# Mutating a nanobody against a dynein heavy chain linker domain-containing protein

The target is a dynein heavy chain linker domain-containing protein from Opisthokonta.

Target sequence: MAMKLSPYYKQFEEDALAWEDKLNRINALFDVWIDVQRRWVYLEGIFTGSADIKHLLPIETSRFQGVSTEFLGLMKRVAKSPLVIDVLNIPNSQRQLERLADLLGKIQKALGEYLERERSSFPRQVIFEWPALYFVNVV

Starting nanobody, numbered sequentially along its chain: EVQLVESGGGLVQAGGSLGLSCSASGLILFIYPTGWYRQAPGKQREFVARISSRGSTGYADTVKGRFTISRDNAKNTVYLQMNSLKPEDTAVYYCSSLTLFDERYWGQGTLVTVSS

Predicted starting complex, target first:
């Protein structure tokens, strides 16, 4: 409040509002990014840790490999840009992340349906246990 | 690769019964909605019956009460029991499954002929 009455506040206010806008846009992008990364880490651990899952769910495995290629590619582009604000300059990155989140959600749903039914409906043990779900929550 | 294979088609007299089966490889049928479609000569392919991943069933009005869809998860096989068959049930019957990515897979079909 007192800062708004200062003769210097006008010059500062425009810079502060511009930075607030940039920070809000960065936060929106990283909200989607964190969702993608959380799902990706969970599924990556499952698909790389079990040959059985690749055989049982080849459609989901193929889709996950495509997602991994795209997400790793985006991570490499971000790693080449050392400033966080430069992530806003990657074209269509938020749209790409939203699409990846949708694909990962569908992959995770199919995997979850299979694992739940194998444990409850059939006596065969599922190679993956519920602890793999906690891996995603640590990210 | 994904493969759906139908069997059990043949010639049957009107009023008779016939059981179809659909076996899958590369695709686990209880994860995806799976069902039966049919195509009579010169007509478009039409829905017959569906079983959801949770086991809920649905039927076309033209077959309700006569056809029963079921699934054997251990054999990765879906069945269509067709009773009280009519000549208008004559068609090639196709097994189909829809993935969560909206990709639909089809079998090669099995011919069912119902004679009067």
């Amino acid at each position: 409040m007192a800062m708004k009455l200062s003769p210097y506040y006008k010059q500062f206010e425009e810079d502060a509002l511009a930075w607030e806008d940039k920070l809000n846009r960065i936060n929106a992008l990283f909200d989607v990014w964190i969702d993608v990364q959380r799902r990706w880490v969970y599924l990556e651990g499952i698909f790389t840790g079990s040959a059985d899952i690749k055989h049982l769910l080849p459609i989901e495995t193929s889709r996950f490999q495509g997602v991994s290629t795209e997400f790793l590619g985006l991570m490499k582009r971000v790693a080449k840009s050392p400033l966080v604000i430069d992530v806003l300059n990657i074209p269509n990155s938020q749209r790409q992340l939203e699409r990846l989140a949708d694909l990962l959600g569908k992959i995770q749903k199919a995997l979850g349906e299979y694992l739940e039914r194998e444990r409850s409906s059939f006596p065969r043990q599922v190679i993956f246990e519920w602890p793999a779900l906690y891996f995603v929550n640590v990210v | 690769e994904v493969q759906l294979v139908e069997s059990g088609g043949g010639l049957v007299q009107a009023g008779g019964s016939l059981g179809l089966s659909c076996s899958a490889s590369g695709l686990i049928l209880f994860i995806y909605p799976t069902g039966w479609y049919r195509q009579a000569p010169g007509k478009q392919r039409e829905f017959v019956a569906r079983i959801s991943s949770r086991g809920s069933t649905g039927y076309a009005d033209t077959v309700k009460g006569r056809f029963t869809i079921s699934r054997d998860n251990a054999k990765n096989t879906v069945y269509l029991q067709m009773n009280s068959l009519k000549p208008e049930d004559t068609a090639v019957y196709y097994c189909s499954s829809l993935t969560l990515f909206d990709e639909r897979y089809w079998g090669q079909g099995t011919l069912v002929t119902v004679s009067s």

All structures and changes in binding described here are computed predictions, not measurements.

## 1. Leu27Met and Leu100Phe

With Leu27Met in CDR1 and Leu100Phe in CDR3, the variant ranks far higher than the starting nanobody. Met27 only brushes target Ile59, where leucine packed, and Phe100 keeps target Lys109 and Ala110 but leaves Lys106. Elsewhere, binder Tyr105 loosens from Ile59, while binder Ser53 gains a hydrogen bond to target Glu113. That bond may help, but the contacts do not fully explain the gain. This variant becomes the parent sequence, on which subsequent mutations are made.

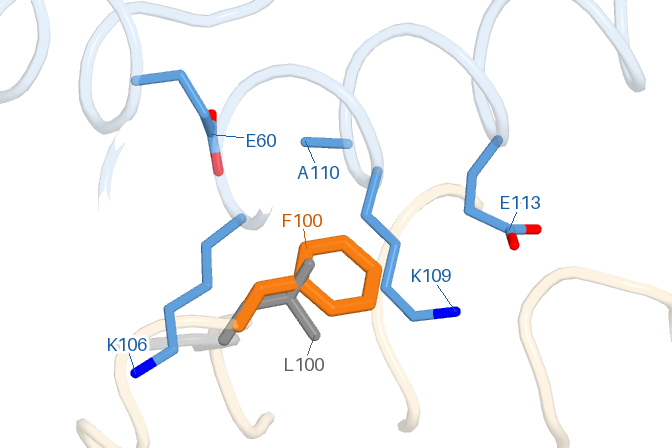
Leu100Phe beside target Lys106, Lys109 and Ala110, with the old side chain gray, the new one orange and target residues blue. Dashes in these pictures mark polar contacts in a single prediction; the text goes by what most predictions agree on, which may be fewer bonds.

## 2. Gly26Arg and Tyr32Phe

Combining Gly26Arg and Tyr32Phe in CDR1 gives a variant that ranks far lower than the parent sequence. No reliable binding arrangement is predicted. Tyr32 hydrogen-bonded to target Glu60, and phenylalanine lacks the necessary hydroxyl. That is a plausible cause, although a charged arginine near target Pro58 and Ile59 could also contribute.

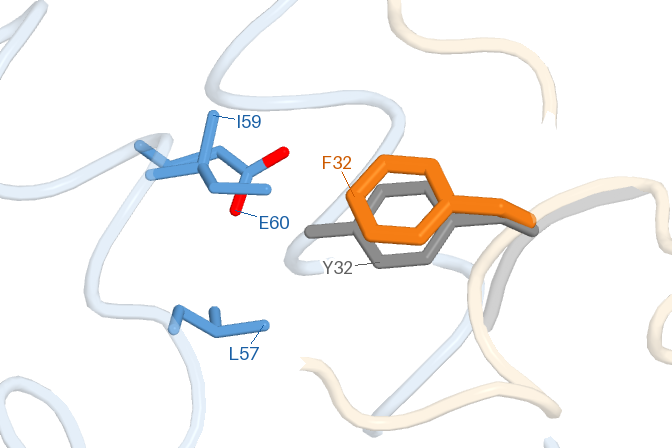
Tyr32Phe overlaid on the parent's pose, near target Leu57, Ile59 and Glu60.

## 3. Gly26Phe and Pro33Ser

The CDR1 pair Gly26Phe and Pro33Ser ranks higher. Like glycine, Phe26 grazes target Pro58 and Ile59, but it also reaches Trp130. Neither residue at binder position 33 makes a lasting contact, so any effect there may come through loop shape. In CDR2, Ser53 gains a backbone hydrogen bond to target Arg117, while Arg54 approaches that same positive charge. Both mutations enter the parent sequence.

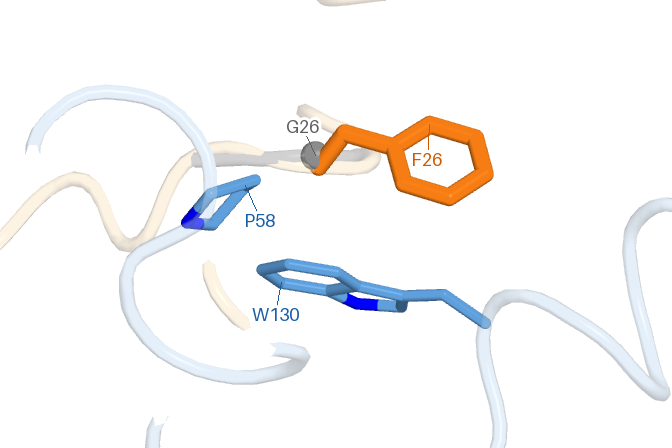
Gly26Phe near target Pro58 and Trp130, with the earlier binder overlaid on the new pose.

## 4. Ser53Gly and Phe101Leu

Ser53Gly in CDR2 with Phe101Leu in CDR3 ranks much lower. Phe101 nestles among target Ile59, Glu60, Arg63, Leu103, Lys106 and Ile107, whereas the smaller leucine loses Ile59, Glu60 and Ile107. Gly53 keeps the backbone bond to target Arg117 but has no hydroxyl for Glu113. Either loss could outweigh the new salt bridge between binder Asp102 and target Lys106.

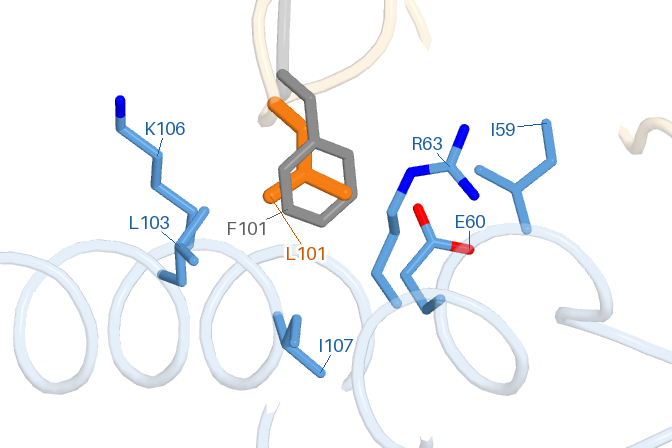
Phe101Leu among target Ile59, Glu60, Arg63, Leu103, Lys106 and Ile107.

## 5. Ile31Lys and Tyr105Arg

Introducing Ile31Lys in CDR1 and Tyr105Arg in CDR3 drops the ranking sharply. The complex can no longer be modelled with confidence. Ile31 rested against target Glu113 and Tyr114, and Tyr105 skimmed target Ile59. Both mutations put charge where uncharged side chains met the target, which may be costly if it is shielded from water.

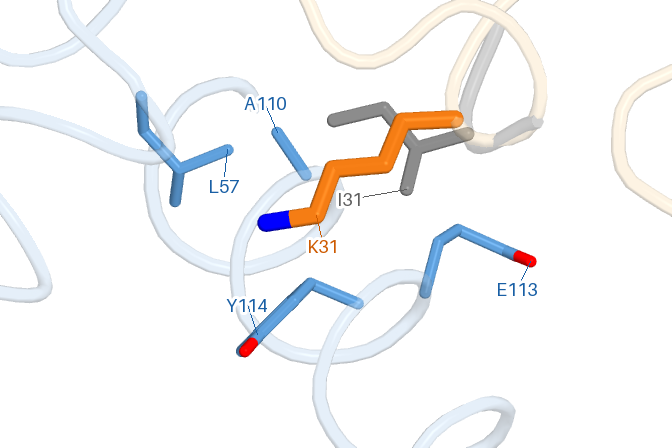
Ile31Lys overlaid on the parent's pose, near target Ala110, Glu113 and Tyr114.

## 6. Ser53Tyr and Arg54Gly

The neighboring CDR2 mutations Ser53Tyr and Arg54Gly together rank far lower. Tyr53 lies against target Lys109 and Glu113 and retains the backbone bond to Arg117, but loses serine's hydrogen bond to Glu113. Removing binder Arg54 eliminates like-charge encounters with Lys109 and Arg117, along with salt bridges to target Glu113 and Glu116. The added packing apparently cannot replace these polar attractions.

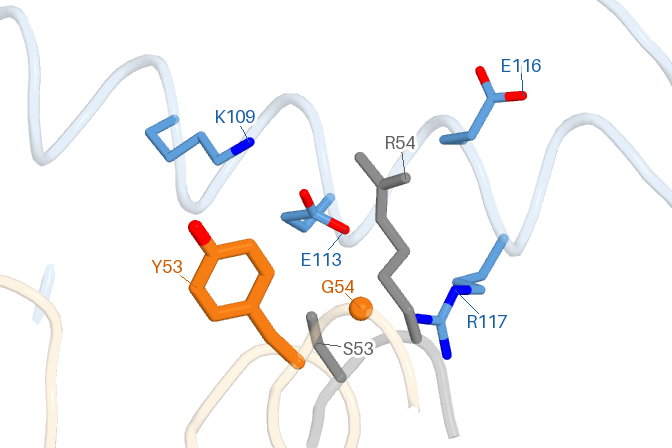
Ser53Tyr and Arg54Gly near target Lys109, Glu113, Glu116 and Arg117.

## 7. Phe26Tyr and Ser53Phe

A variant carrying Phe26Tyr and Ser53Phe also ranks far below the parent sequence. Tyr26 still brushes target Pro58 and Ile59 but no longer Trp130. Phe53 leans on target Glu113 and forfeits serine's hydrogen bonds to Glu113 and Arg117. A nonpolar ring seems a poor partner for this charged patch.

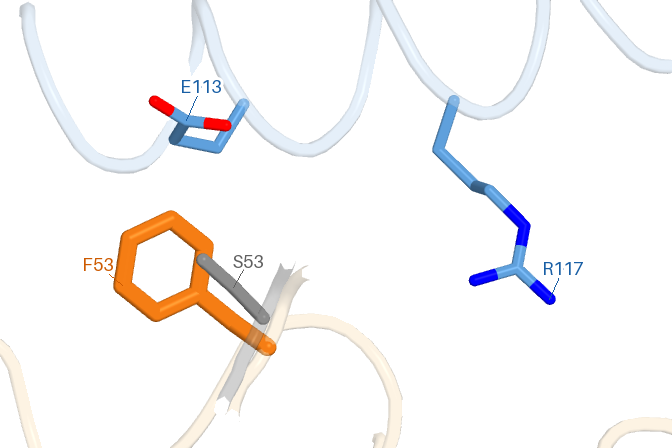
Ser53Phe beside target Glu113 and Arg117.

## 8. Met27Leu and Ser53Tyr

When Met27Leu accompanies Ser53Tyr, the variant ranks much lower. Its placement on the target is uncertain, so the new contacts are unknown. In the parent sequence, Met27 packs against target Ile59, as leucine originally did. Suspicion therefore falls more on replacing Ser53 and disturbing its hydrogen bonds.

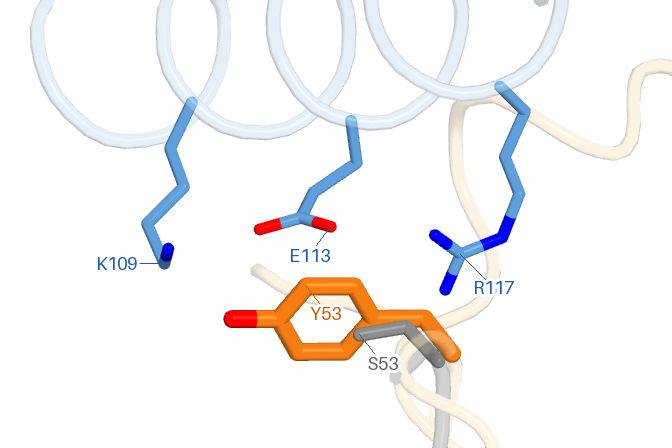
Ser53Tyr overlaid on the parent's pose, near target Lys109, Glu113 and Arg117.

## 9. Ile28Leu and Phe100Tyr

Ile28Leu in CDR1 and Phe100Tyr in CDR3 move the variant higher in the ranking. Leu28 holds target Leu56 and Tyr114 but gives up Phe128 and Trp130. Tyr100 covers target Lys109 and Ala110 as phenylalanine did, and binder Ser53 adds packing against target Glu113. A hydroxyl may suit the charged surroundings of position 100, but the contacts offer no clear explanation. Both mutations join the parent sequence.

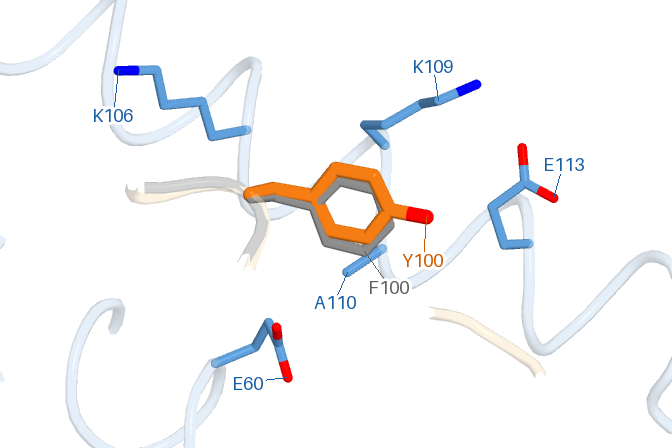
Phe100Tyr beside target Lys106, Lys109, Ala110 and Glu113.

## 10. Phe30Trp and Ser53Leu

With Phe30Trp in CDR1 and Ser53Leu in CDR2, the variant ranks lower. The larger Trp30 meets target Tyr114 instead of Arg117 and Phe122. Leu53 retains packing on target Glu113 and the backbone bond to Arg117, but its side chain cannot hydrogen-bond. Binder Arg54 also stops packing against Glu113. Either mutation could be responsible.

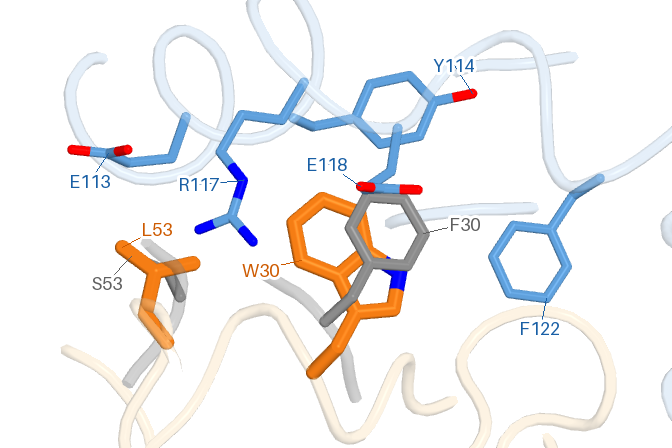
Phe30Trp and Ser53Leu near target Glu113, Tyr114, Arg117 and Phe122.

## 11. Ser53Asp and Tyr100Phe

Pairing Ser53Asp with Tyr100Phe produces a far lower ranking. Asp53 loses serine's hydrogen bonds and sets a negative charge beside target Glu113, from which binder Ile31 and Arg54 withdraw their packing. Phe100 preserves the contacts with target Lys109 and Ala110, making charge repulsion the likelier explanation.

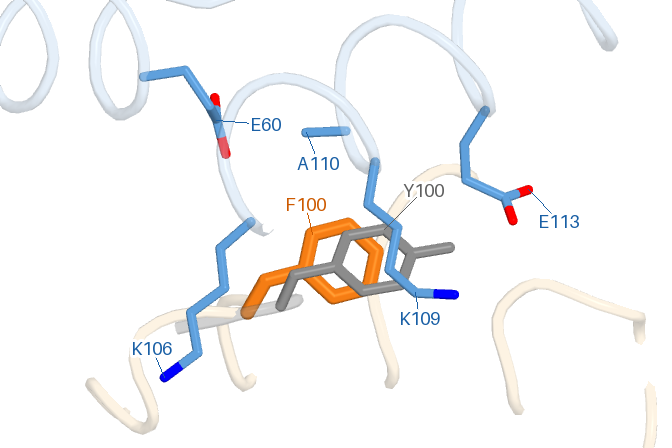
Tyr100Phe near target Lys109, Ala110 and Glu113.

## 12. Leu28Phe and Tyr105Arg

The Leu28Phe and Tyr105Arg variant ranks far lower. No dependable model of the complex emerges. Phenylalanine may crowd the space Leu28 occupies against target Leu56 and Tyr114. However, binder Arg105, near target Ile59, also appears in the similarly uncertain variant 5 and could explain both results.

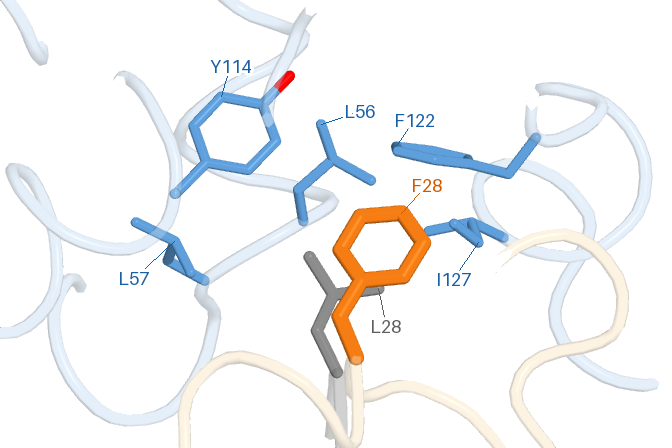
Leu28Phe overlaid on the parent's pose, near target Leu56, Tyr114 and Phe122.

## 13. Phe26Ser and Glu103Asn

Phe26Ser in CDR1 plus Glu103Asn in CDR3 ranks lower. In the current parent sequence, Phe26 lightly touches target Pro58, Ile59, Tyr134 and Phe135, while serine reaches only Pro58. Asn103 reduces glutamate's salt bridge with target Arg63 to a hydrogen bond. Lost nonpolar contact and lost charge pairing may both matter.

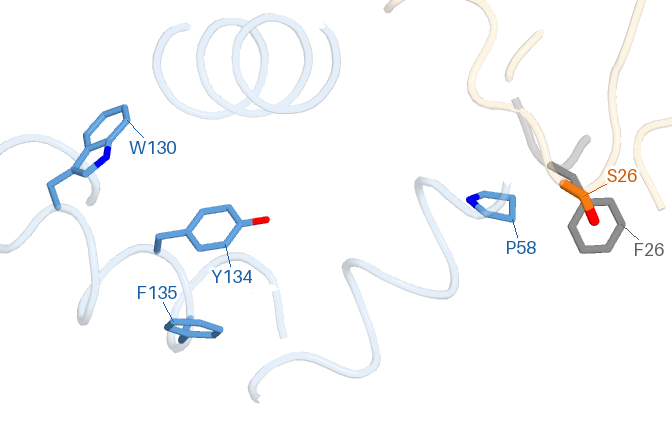
Phe26Ser near target Pro58, Trp130, Tyr134 and Phe135.

## 14. Phe26Gly and Met27Leu

Restoring the original residues through Phe26Gly and Met27Leu lowers the ranking. Gly26 retains only a faint contact with target Pro58, while Leu27 packs against Ile59 as methionine does. Binder Ile31 trades target Glu113 for Ala110, and Tyr100 picks up target Lys106. The missing ring at position 26 is a plausible cause.

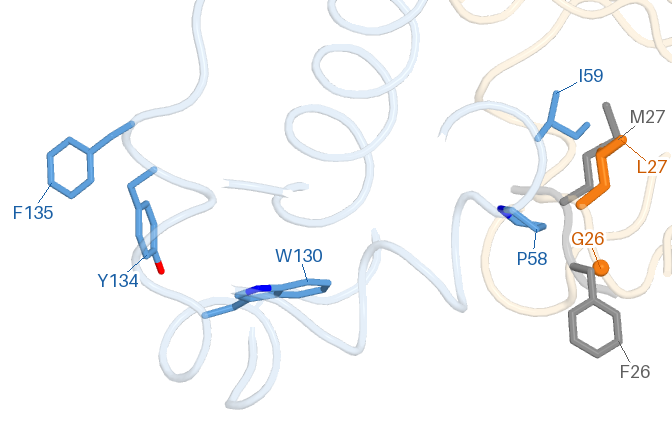
Phe26Gly and Met27Leu near target Pro58, Ile59, Tyr134 and Phe135.

## 15. Phe26Gly and Tyr100Phe

Together, Phe26Gly and Tyr100Phe rank below the parent sequence. Gly26 loses target Tyr134 and Phe135, while Phe100 keeps Lys109 and Ala110 and adds Glu113. This again suggests that Phe26's light contacts are useful. Variant 11 shares Tyr100Phe yet falls further, supporting the inference that Asp53 is harmful.

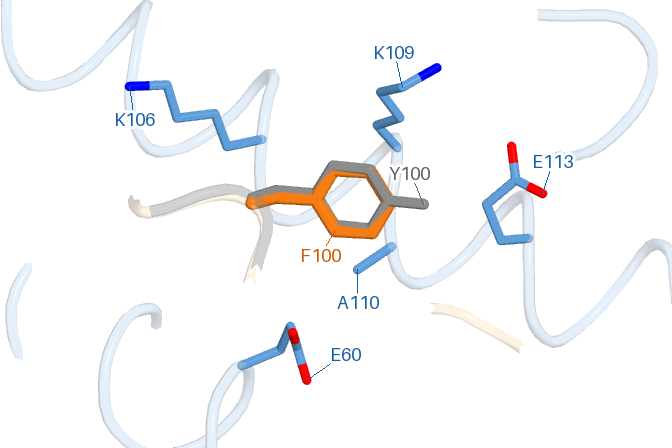
Tyr100Phe beside target Lys106, Lys109, Ala110 and Glu113.

## What the predictions favor

Variant 9 is the best overall. It carries Gly26Phe, Leu27Met, Ile28Leu, Pro33Ser and Leu100Tyr, ranks far higher than the starting nanobody, and has a confidently predicted interface.

Final sequence: EVQLVESGGGLVQAGGSLGLSCSASFMLLFIYSTGWYRQAPGKQREFVARISSRGSTGYADTVKGRFTISRDNAKNTVYLQMNSLKPEDTAVYYCSSLTYFDERYWGQGTLVTVSS

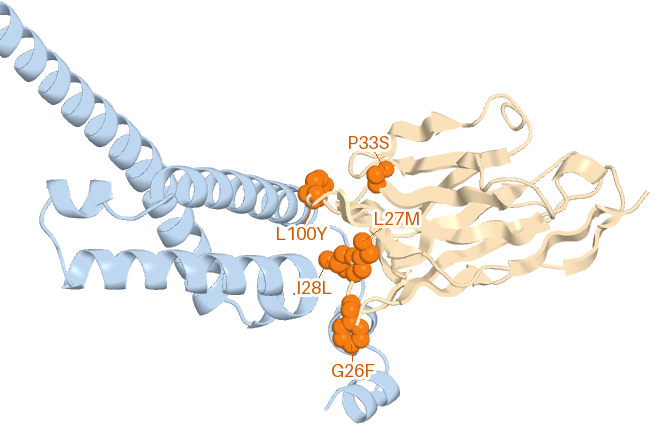
The final complex, with the target pale blue, the binder pale orange and side chains that differ from the start as orange spheres.

Because mutations come in pairs, individual preferences remain inferences. The predictions favor an aromatic CDR3, with binder Phe101 seated among target Ile59, Leu103 and Ile107, and binder Tyr100 over target Lys109 and Ala110. CDR1 supplies nonpolar packing: Met27 on target Ile59, Leu28 and Ile31 on target Tyr114, and Phe30 on target Arg117 and Phe122. Phenylalanine is preferred at peripheral position 26.

The target's charged residues call for matched partners. Binder Tyr32 offers a hydroxyl to target Glu60, binder Glu103 a negative charge to target Arg63, and binder Ser53 and Arg54 a small hydrogen-bond donor and a positive charge to target Glu113. Every variant replacing Ser53 ranks lower, whether with glycine, a bulky residue or an acid. The predictions also argue against shrinking Phe26 or Phe101, enlarging Leu28 or Phe30, and placing positive charges at binder positions 26, 31 or 105.